# Sugar phosphate isomerase/epimerase: Fitting a Nanobody to a Helical Surface

The target is a sugar phosphate isomerase/epimerase protein from Pseudomonadota, and the binder is a nanobody. Both chains are numbered sequentially.

Target sequence: MSPVLVAASAYGADLVRRVGHADLVPMVAAAGAAGLEIRRELFDGPQDLPALRELLAQHKLFSVYSAPFELFGAEGRFDREQIALAMSEAEELGARFLKVSLGHFSAASDLQSLLRFLSHSPIEVLLENDQTPQGGRLEPIVSFLALCTGNGYAFGMTFDMGNWHWQGVDPETAARSLAPHVRYVHCKGVQDHKGKLRAVPLQAQDSHWQEMLAHFPTGILRAIEFPLVGSDLEETTRRHVAMLAAV

Starting binder sequence: QVQLVESGGGSVQAGGSLRLSCAASGRTDGIAIMAWFRQAPGKERENVAVIDTSDGSTYYAESVKGRFTISRDNAKNTVYLQMNSLKPEDTAVYYCAAVVLTYGPGGYLIASLYWGQGTQVTVSS

Structure prediction before any mutation:
Amino acid sequence: MSPVLVAASAYGADLVRRVGHADLVPMVAAAGAAGLEIRRELFDGPQDLPALRELLAQHKLFSVYSAPFELFGAEGRFDREQIALAMSEAEELGARFLKVSLGHFSAASDLQSLLRFLSHSPIEVLLENDQTPQGGRLEPIVSFLALCTGNGYAFGMTFDMGNWHWQGVDPETAARSLAPHVRYVHCKGVQDHKGKLRAVPLQAQDSHWQEMLAHFPTGILRAIEFPLVGSDLEETTRRHVAMLAAV
Amino acid sequence: QVQLVESGGGSVQAGGSLRLSCAASGRTDGIAIMAWFRQAPGKERENVAVIDTSDGSTYYAESVKGRFTISRDNAKNTVYLQMNSLKPEDTAVYYCAAVVLTYGPGGYLIASLYWGQGTQVTVSS
């Protein structure tokens, strides 16, 4: 059985902001998940991250910390202040990974500073492909990773199978290209509805997402990142956790 | 598969100029990024300048900004580093690097990083 996380955003931004991540923990654990992905953008007010860490531990859940920050800002500079803040928060949370996006990578002056910062950081940072032109295209990502490797840093990825569609990237090509770097997979379906892309639940009979997972090591960490809806959220979560865990 | 050959290094007085060249040969059609790095004695290798071959955008380390210019000649697969207002702190071995993107069997993308052998630049006070 492969370890499955639930991304908190699966329950909708309004719910998570209203009840807080802590209130999700017992349900996610009872549903058989291995962990919860904590979404910084869904915080409402100050957070007691050490208390959330303790609650997760009590329920035998680990966490991934997702921050809506880019490694490189619009001018191509390493955004050290934001990333240092996110790293400090990830440490207080006891997260296994800190997940961020590439941003406006320039391969310029900040690469050495970035890699030195990350080499001394207590939590491993994972790069996620997002939906943006700067952070969701295959060529900039593979170029950045190659430069990091050339500087002696094996940068790990969160592979989001759905986000590729926003930039017209073939997810299969991306999976084959990035597999050596992938540590964690975000799983969702994508549907074009009247010219607008939306994240949708995965179906157990659909082989596409299962075939994409087959590019990665058996048992690779994976997360539900699609809407979980219904009158019984625990049961809905349990079914989808079991579905992803079985692949 | 890609070979990088640097030239143009040498000795110069502080305040002087040098121009480095890096010629790429072999299977060069996939070069996405070309860059200059340098390594001074007892220090870590550092990125000095980068050029993106797709749109010509350029980036520089703060220590060389305004003094160094990276450029390239696409027809000859050659990248240059014009170094002006040189300081003793610029003394280092300068390395050319290229990120090469190729499509493998089945269409997937492979990224490879190639290095030149380096050329010595010495700036005396």

No binding was measured for anything described here: the structures and the effects of every substitution are computed predictions.

## CDR1 and CDR2 beside the target's loop

The first candidate carries two substitutions in the starting design, Ile33Trp in CDR1 and Tyr59Leu in CDR2. It ranks far worse, and the starting design remains the current lead. In that lead, binder Ile33 rests against target Leu147, while binder Tyr59 lies against target Ala108. The model cannot place the altered binder with confidence, so the new side chains have no contacts to interpret. A bulkier Trp and a Leu without Tyr's ring and hydroxyl may each fit poorly, but the pair leaves their effects unseparated.

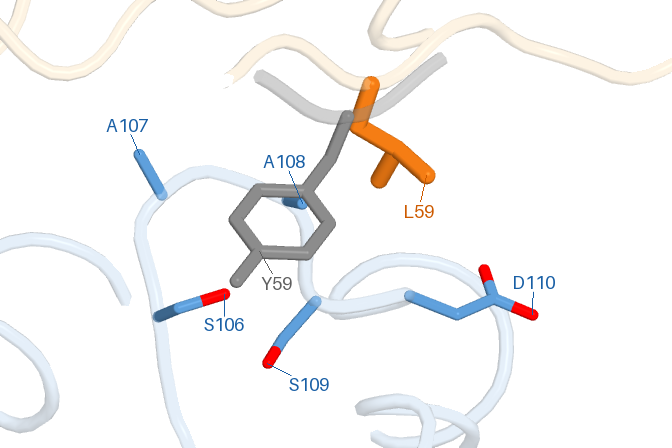
Tyr59Leu in CDR2, with the old side chain in gray, the new one in orange and target residues including Ala108 and Asp110 in blue. Here and below, any dashes link polar atoms that lie close in one sampled model; the text counts only contacts that most of the models share.

## The CDR3 segment from 109 to 113

Next come Leu109Phe and Leu113Ser, both in CDR3. Together they leave the candidate far behind in the prediction, and the lead is unchanged. Binder Leu109 had sat among target Leu138, Glu139 and Val142, with its backbone hydrogen-bonded to Ser177; binder Leu113 had covered Gly150. The altered complex again lacks a trustworthy pose. Ser is small and polar where Leu offered greasy surface, which could plausibly hurt, but the larger Phe at 109 could be responsible instead.

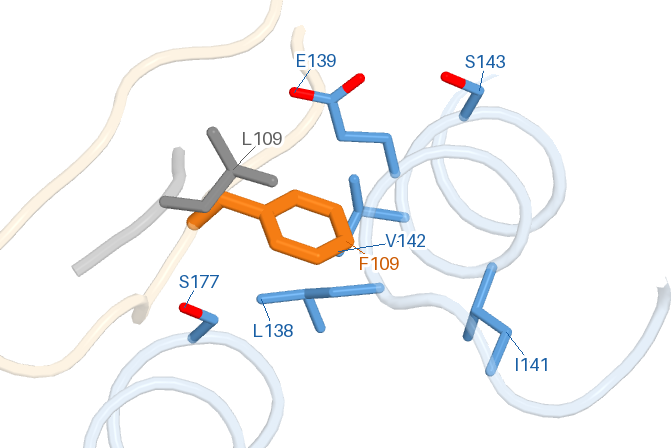
Leu109Phe laid onto the earlier design's pose, near target Leu138, Glu139, Val142 and Ser177.

Ile110Thr, a single CDR3 substitution, ranks about level with the current lead, which stays in place. Neither the original Ile nor the new Thr makes a lasting contact with the target. The likely reason for the small effect is simply that this side chain does little at the interface, so exchanging a greasy group for a more polar one costs nothing visible here.

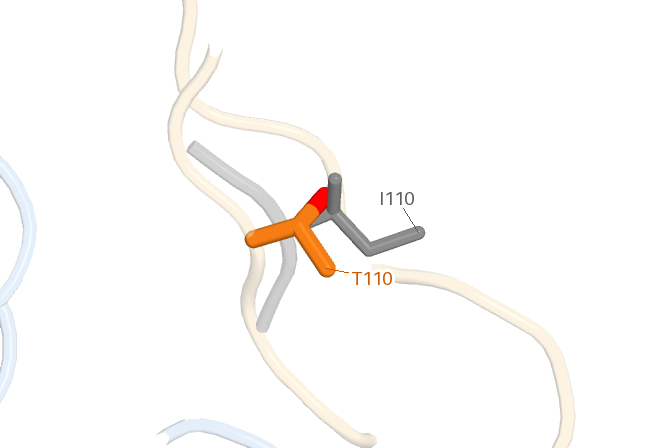
Ile110Thr in CDR3, with no target residue close enough to be drawn.

One position along, Ala111Gln is predicted to bind far more weakly than the current lead and is not carried forward. Binder Ala111 is a small, nonpolar residue set against target Val142. With Gln, the model no longer gives a dependable pose, so no replacement contact can be described. An inference that fits is that a longer, polar side chain suits this snug, greasy spot badly.

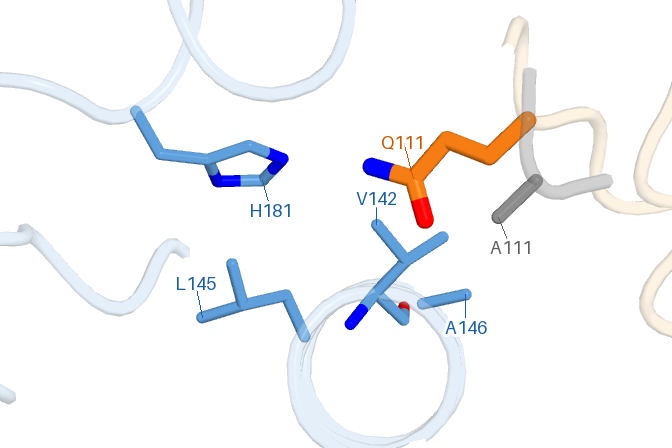
Ala111Gln in CDR3, shown with target Val142, Leu145, Ala146 and His181.

## CDR2 and CDR1 around the target's loop

Asp55Asn, in CDR2, ranks better than the starting design and becomes the current lead. Neither Asp nor Asn at binder position 55 has a steady contact with the target, so the contacts do not account for the gain. The substitution does remove a negative charge while keeping a similar size and shape; whether that charge matters through a longer-range effect remains a guess.

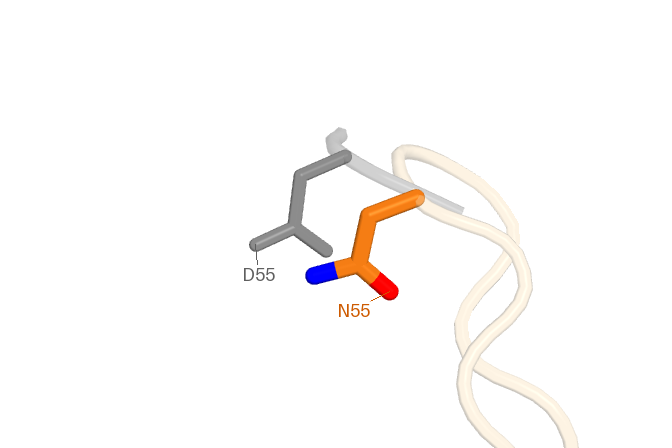
Asp55Asn in CDR2, with no target residue close enough to be drawn.

On this new lead, Tyr59Asp in CDR2 is combined with Gly107Thr in CDR3. The candidate ranks far worse, and the Asp55Asn design is kept. Binder Tyr59 had covered target Ala108, Ser109 and Asp110 and formed a hydrogen bond to Asp110; Asp59 keeps only the contact with Ala108. At binder position 107, a slight touch on target Thr173 and Arg176 shrinks to Thr173 alone. Placing a negative Asp near the target's own Asp110 probably invites repulsion, though the share owed to Gly107Thr is unknown.

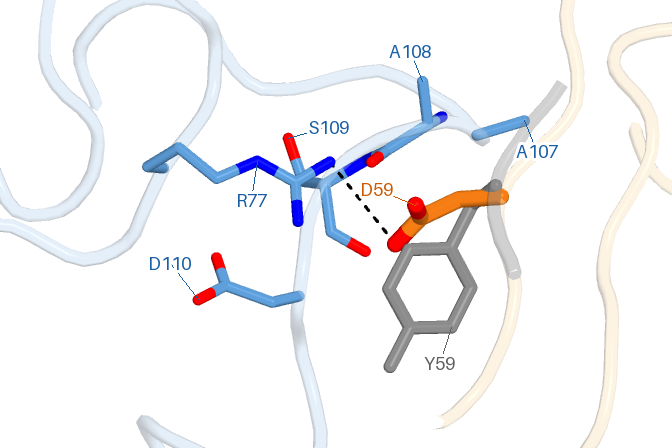
Tyr59Asp in CDR2, near target Arg77, Ala108, Ser109 and Asp110.

In CDR1, Asp29Ser makes almost no difference to the ranking, and the current lead stands. Binder position 29 has no steady target contact with either residue. This substitution also removes a negative charge, yet without the gain seen for Asp55Asn, so shedding acidic charge is not a general recipe for improvement on this binder.

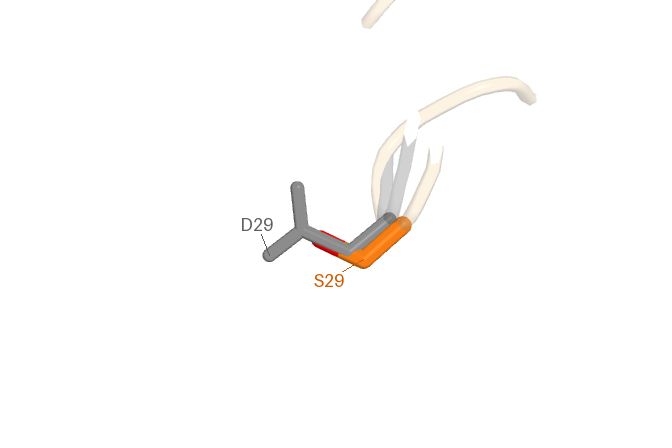
Asp29Ser in CDR1, with no target residue close enough to be drawn.

## CDR2 and CDR3 working together

Ser57Thr in CDR2 is now paired with Ile110Thr in CDR3. This candidate comes out ahead in the prediction and becomes the current lead. Binder residue 57 only grazes target Ala107 before and after. Thr110 gains light contact with target Val142 and Ser177, and the backbone of binder Gly106 gains a hydrogen bond to target Thr173. That extra bond may contribute. Ile110Thr alone was neutral in the starting design, but Ser57Thr was never tried alone, so the credit stays with the pair.

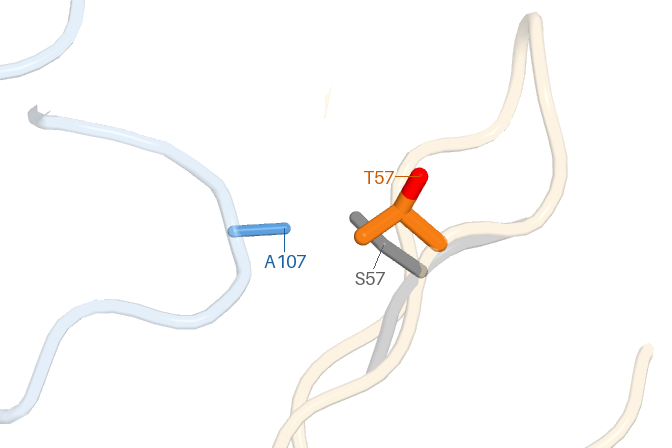
Ser57Thr in CDR2, beside target Ala107.

Val99Tyr, a single CDR3 substitution, ranks worse, so Val99 is retained. In the lead, Val99 nestles against target Ser143 and Leu147; Tyr99 instead meets Ala146 and Leu147. Binder Ile33 and Phe37 pick up contacts with target Leu147 and Gly150, but the Gly106 backbone bond to Thr173 disappears, as does the contact of binder Ala111 with Val142. The bulk of Tyr likely shifts neighboring parts of CDR3, and the new contacts do not make up for those lost.

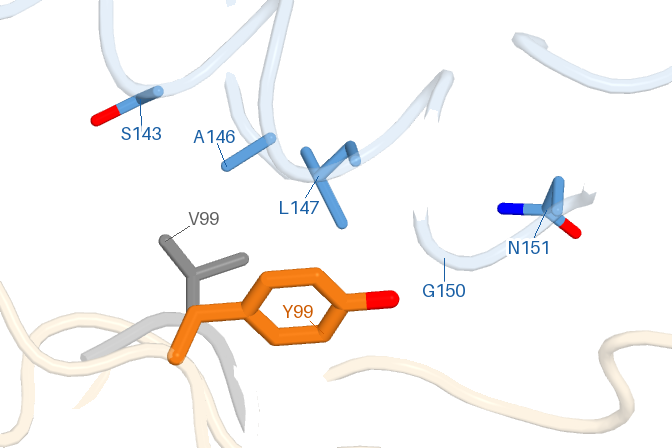
Val99Tyr in CDR3, with target Ser143, Ala146, Leu147 and Gly150.

Thr58Trp in CDR2 and Tyr103Asn in CDR3 are then introduced together. The result is a large predicted loss, and the lead does not change. Trp58 makes only glancing contact with target Ala107 and Ala108, little more than Thr58 had with Ala108. Asn103 loses the light touch that Tyr103 made on target Glu139. Elsewhere, binder Val99 gains Ala146, while binder Tyr108 trades Ser177 for Thr173. These modest changes do not fully explain so large a drop, and the two substitutions cannot be judged separately.

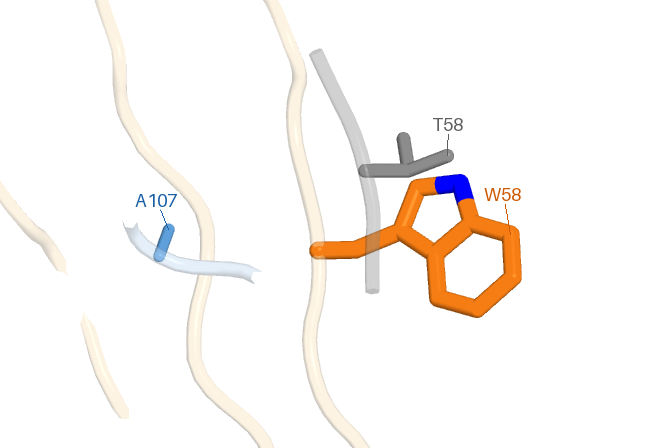
Thr58Trp in CDR2, close to target Ala107.

At the far end of CDR3, Leu113Ile is predicted to bind more tightly than the current lead and replaces it. Binder Leu113 had touched target Leu147 and Gly150, whereas Ile113 retains only Gly150. The contact list therefore points the other way from the ranking and gives no reason for the gain. What can be said is that the position still holds a nonpolar side chain of the same size, with a different branching.

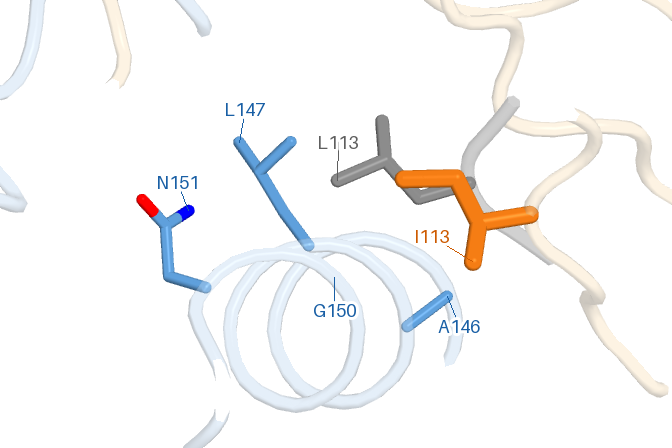
Leu113Ile in CDR3, near target Ala146, Leu147, Gly150 and Asn151.

## The CDR1 tip, the CDR2 turn and position 113

Asp29Ser returns, now in the improved background, and once more ranks about the same; the current lead is kept. Neither side chain makes steady contact with the target. The changes made since the earlier attempt have not given this CDR1 position any visible role.

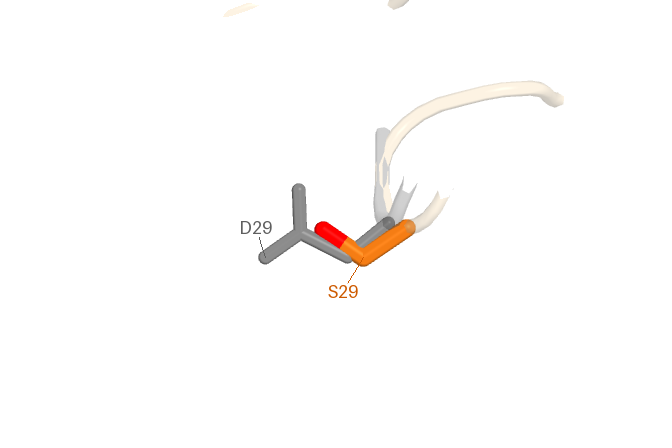
Asp29Ser in the later background, with no target residue close enough to be drawn.

The neighboring CDR1 substitution, Gly30Ser, likewise leaves the ranking essentially unmoved, and the lead persists. Neither Gly30 nor Ser30 has a lasting contact with the target. Adding a small polar side chain seems to matter little here, probably because it does not meet the target's surface.

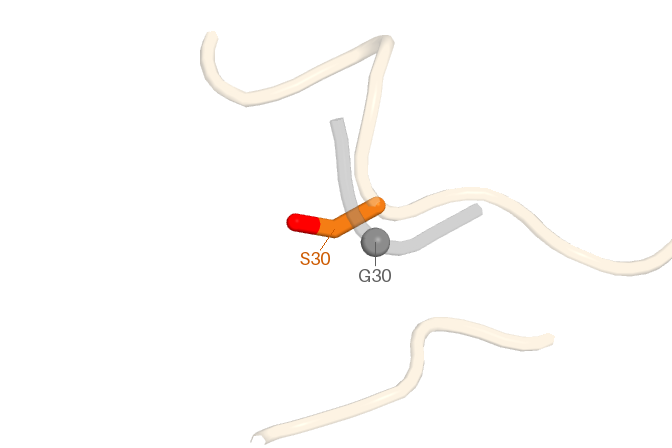
Gly30Ser in CDR1, with no target residue close enough to be drawn.

Ser54Gly in CDR2 and Ile113Phe in CDR3 are tried together. The pair brings a predicted gain, and this candidate becomes the current lead. Binder position 54 touches nothing steadily on the target in either form. At 113, Ile had contacted target Gly150, and Phe reaches both Leu147 and Gly150. The broad, nonpolar ring may cover this patch better, but a contribution from Ser54Gly cannot be excluded.

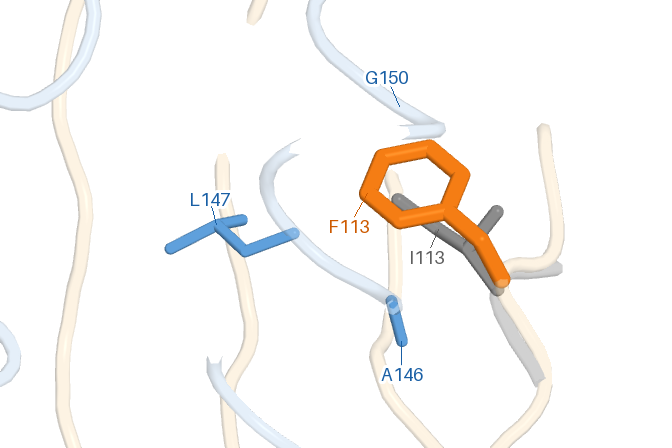
Ile113Phe in CDR3, with target Ala146, Leu147 and Gly150.

## The best design

That last candidate is the best overall and ranks far better than the starting design. It carries Ser54Gly, Asp55Asn, Ser57Thr, Ile110Thr and Leu113Phe, the last reached by way of Ile.

Best binder sequence: QVQLVESGGGSVQAGGSLRLSCAASGRTDGIAIMAWFRQAPGKERENVAVIDTGNGTTYYAESVKGRFTISRDNAKNTVYLQMNSLKPEDTAVYYCAAVVLTYGPGGYLTASFYWGQGTQVTVSS

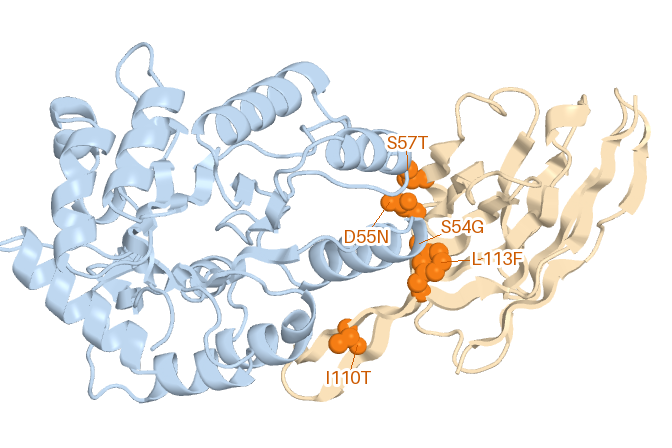
The whole complex, with the target in pale blue, the binder in pale orange and the side chains that differ from the start as orange spheres.

## What this target wants from a binder

The predictions favor a CDR3 that lays nonpolar side chains along the target's helices. Binder Leu109 sits among Leu138, Glu139 and Val142, Ala111 meets Val142, and Val99 and Phe113 meet Leu147. Position 111 favors small Ala over Gln, and 99 favors compact Val over Tyr. Position 113 favors nonpolar groups: Ile ranks above Leu, and Phe does well alongside Ser54Gly. Ser at 113 and Phe at 109 failed only as a pair, so neither is condemned alone.

In CDR2, Tyr59 suits the target loop at Ala108, Ser109 and Asp110, offering both a ring and a hydrogen bond. Leu and Asp there each belonged to far weaker predicted designs, though always with a second substitution. Asn is favored over Asp at 55, for reasons the contacts do not show.

Polar contacts complete the picture: the backbones of binder Asn47, Gly106 and Leu109 bond to target Gln112, Thr173 and Ser177, and Tyr103 bonds to Glu139. Substitutions that might disturb this framework deserve caution. Positions 29 and 30 tolerate the changes tried but offer no predicted benefit. The main things to avoid are bulk or polarity at the snug CDR3 contacts, and added negative charge beside Asp110.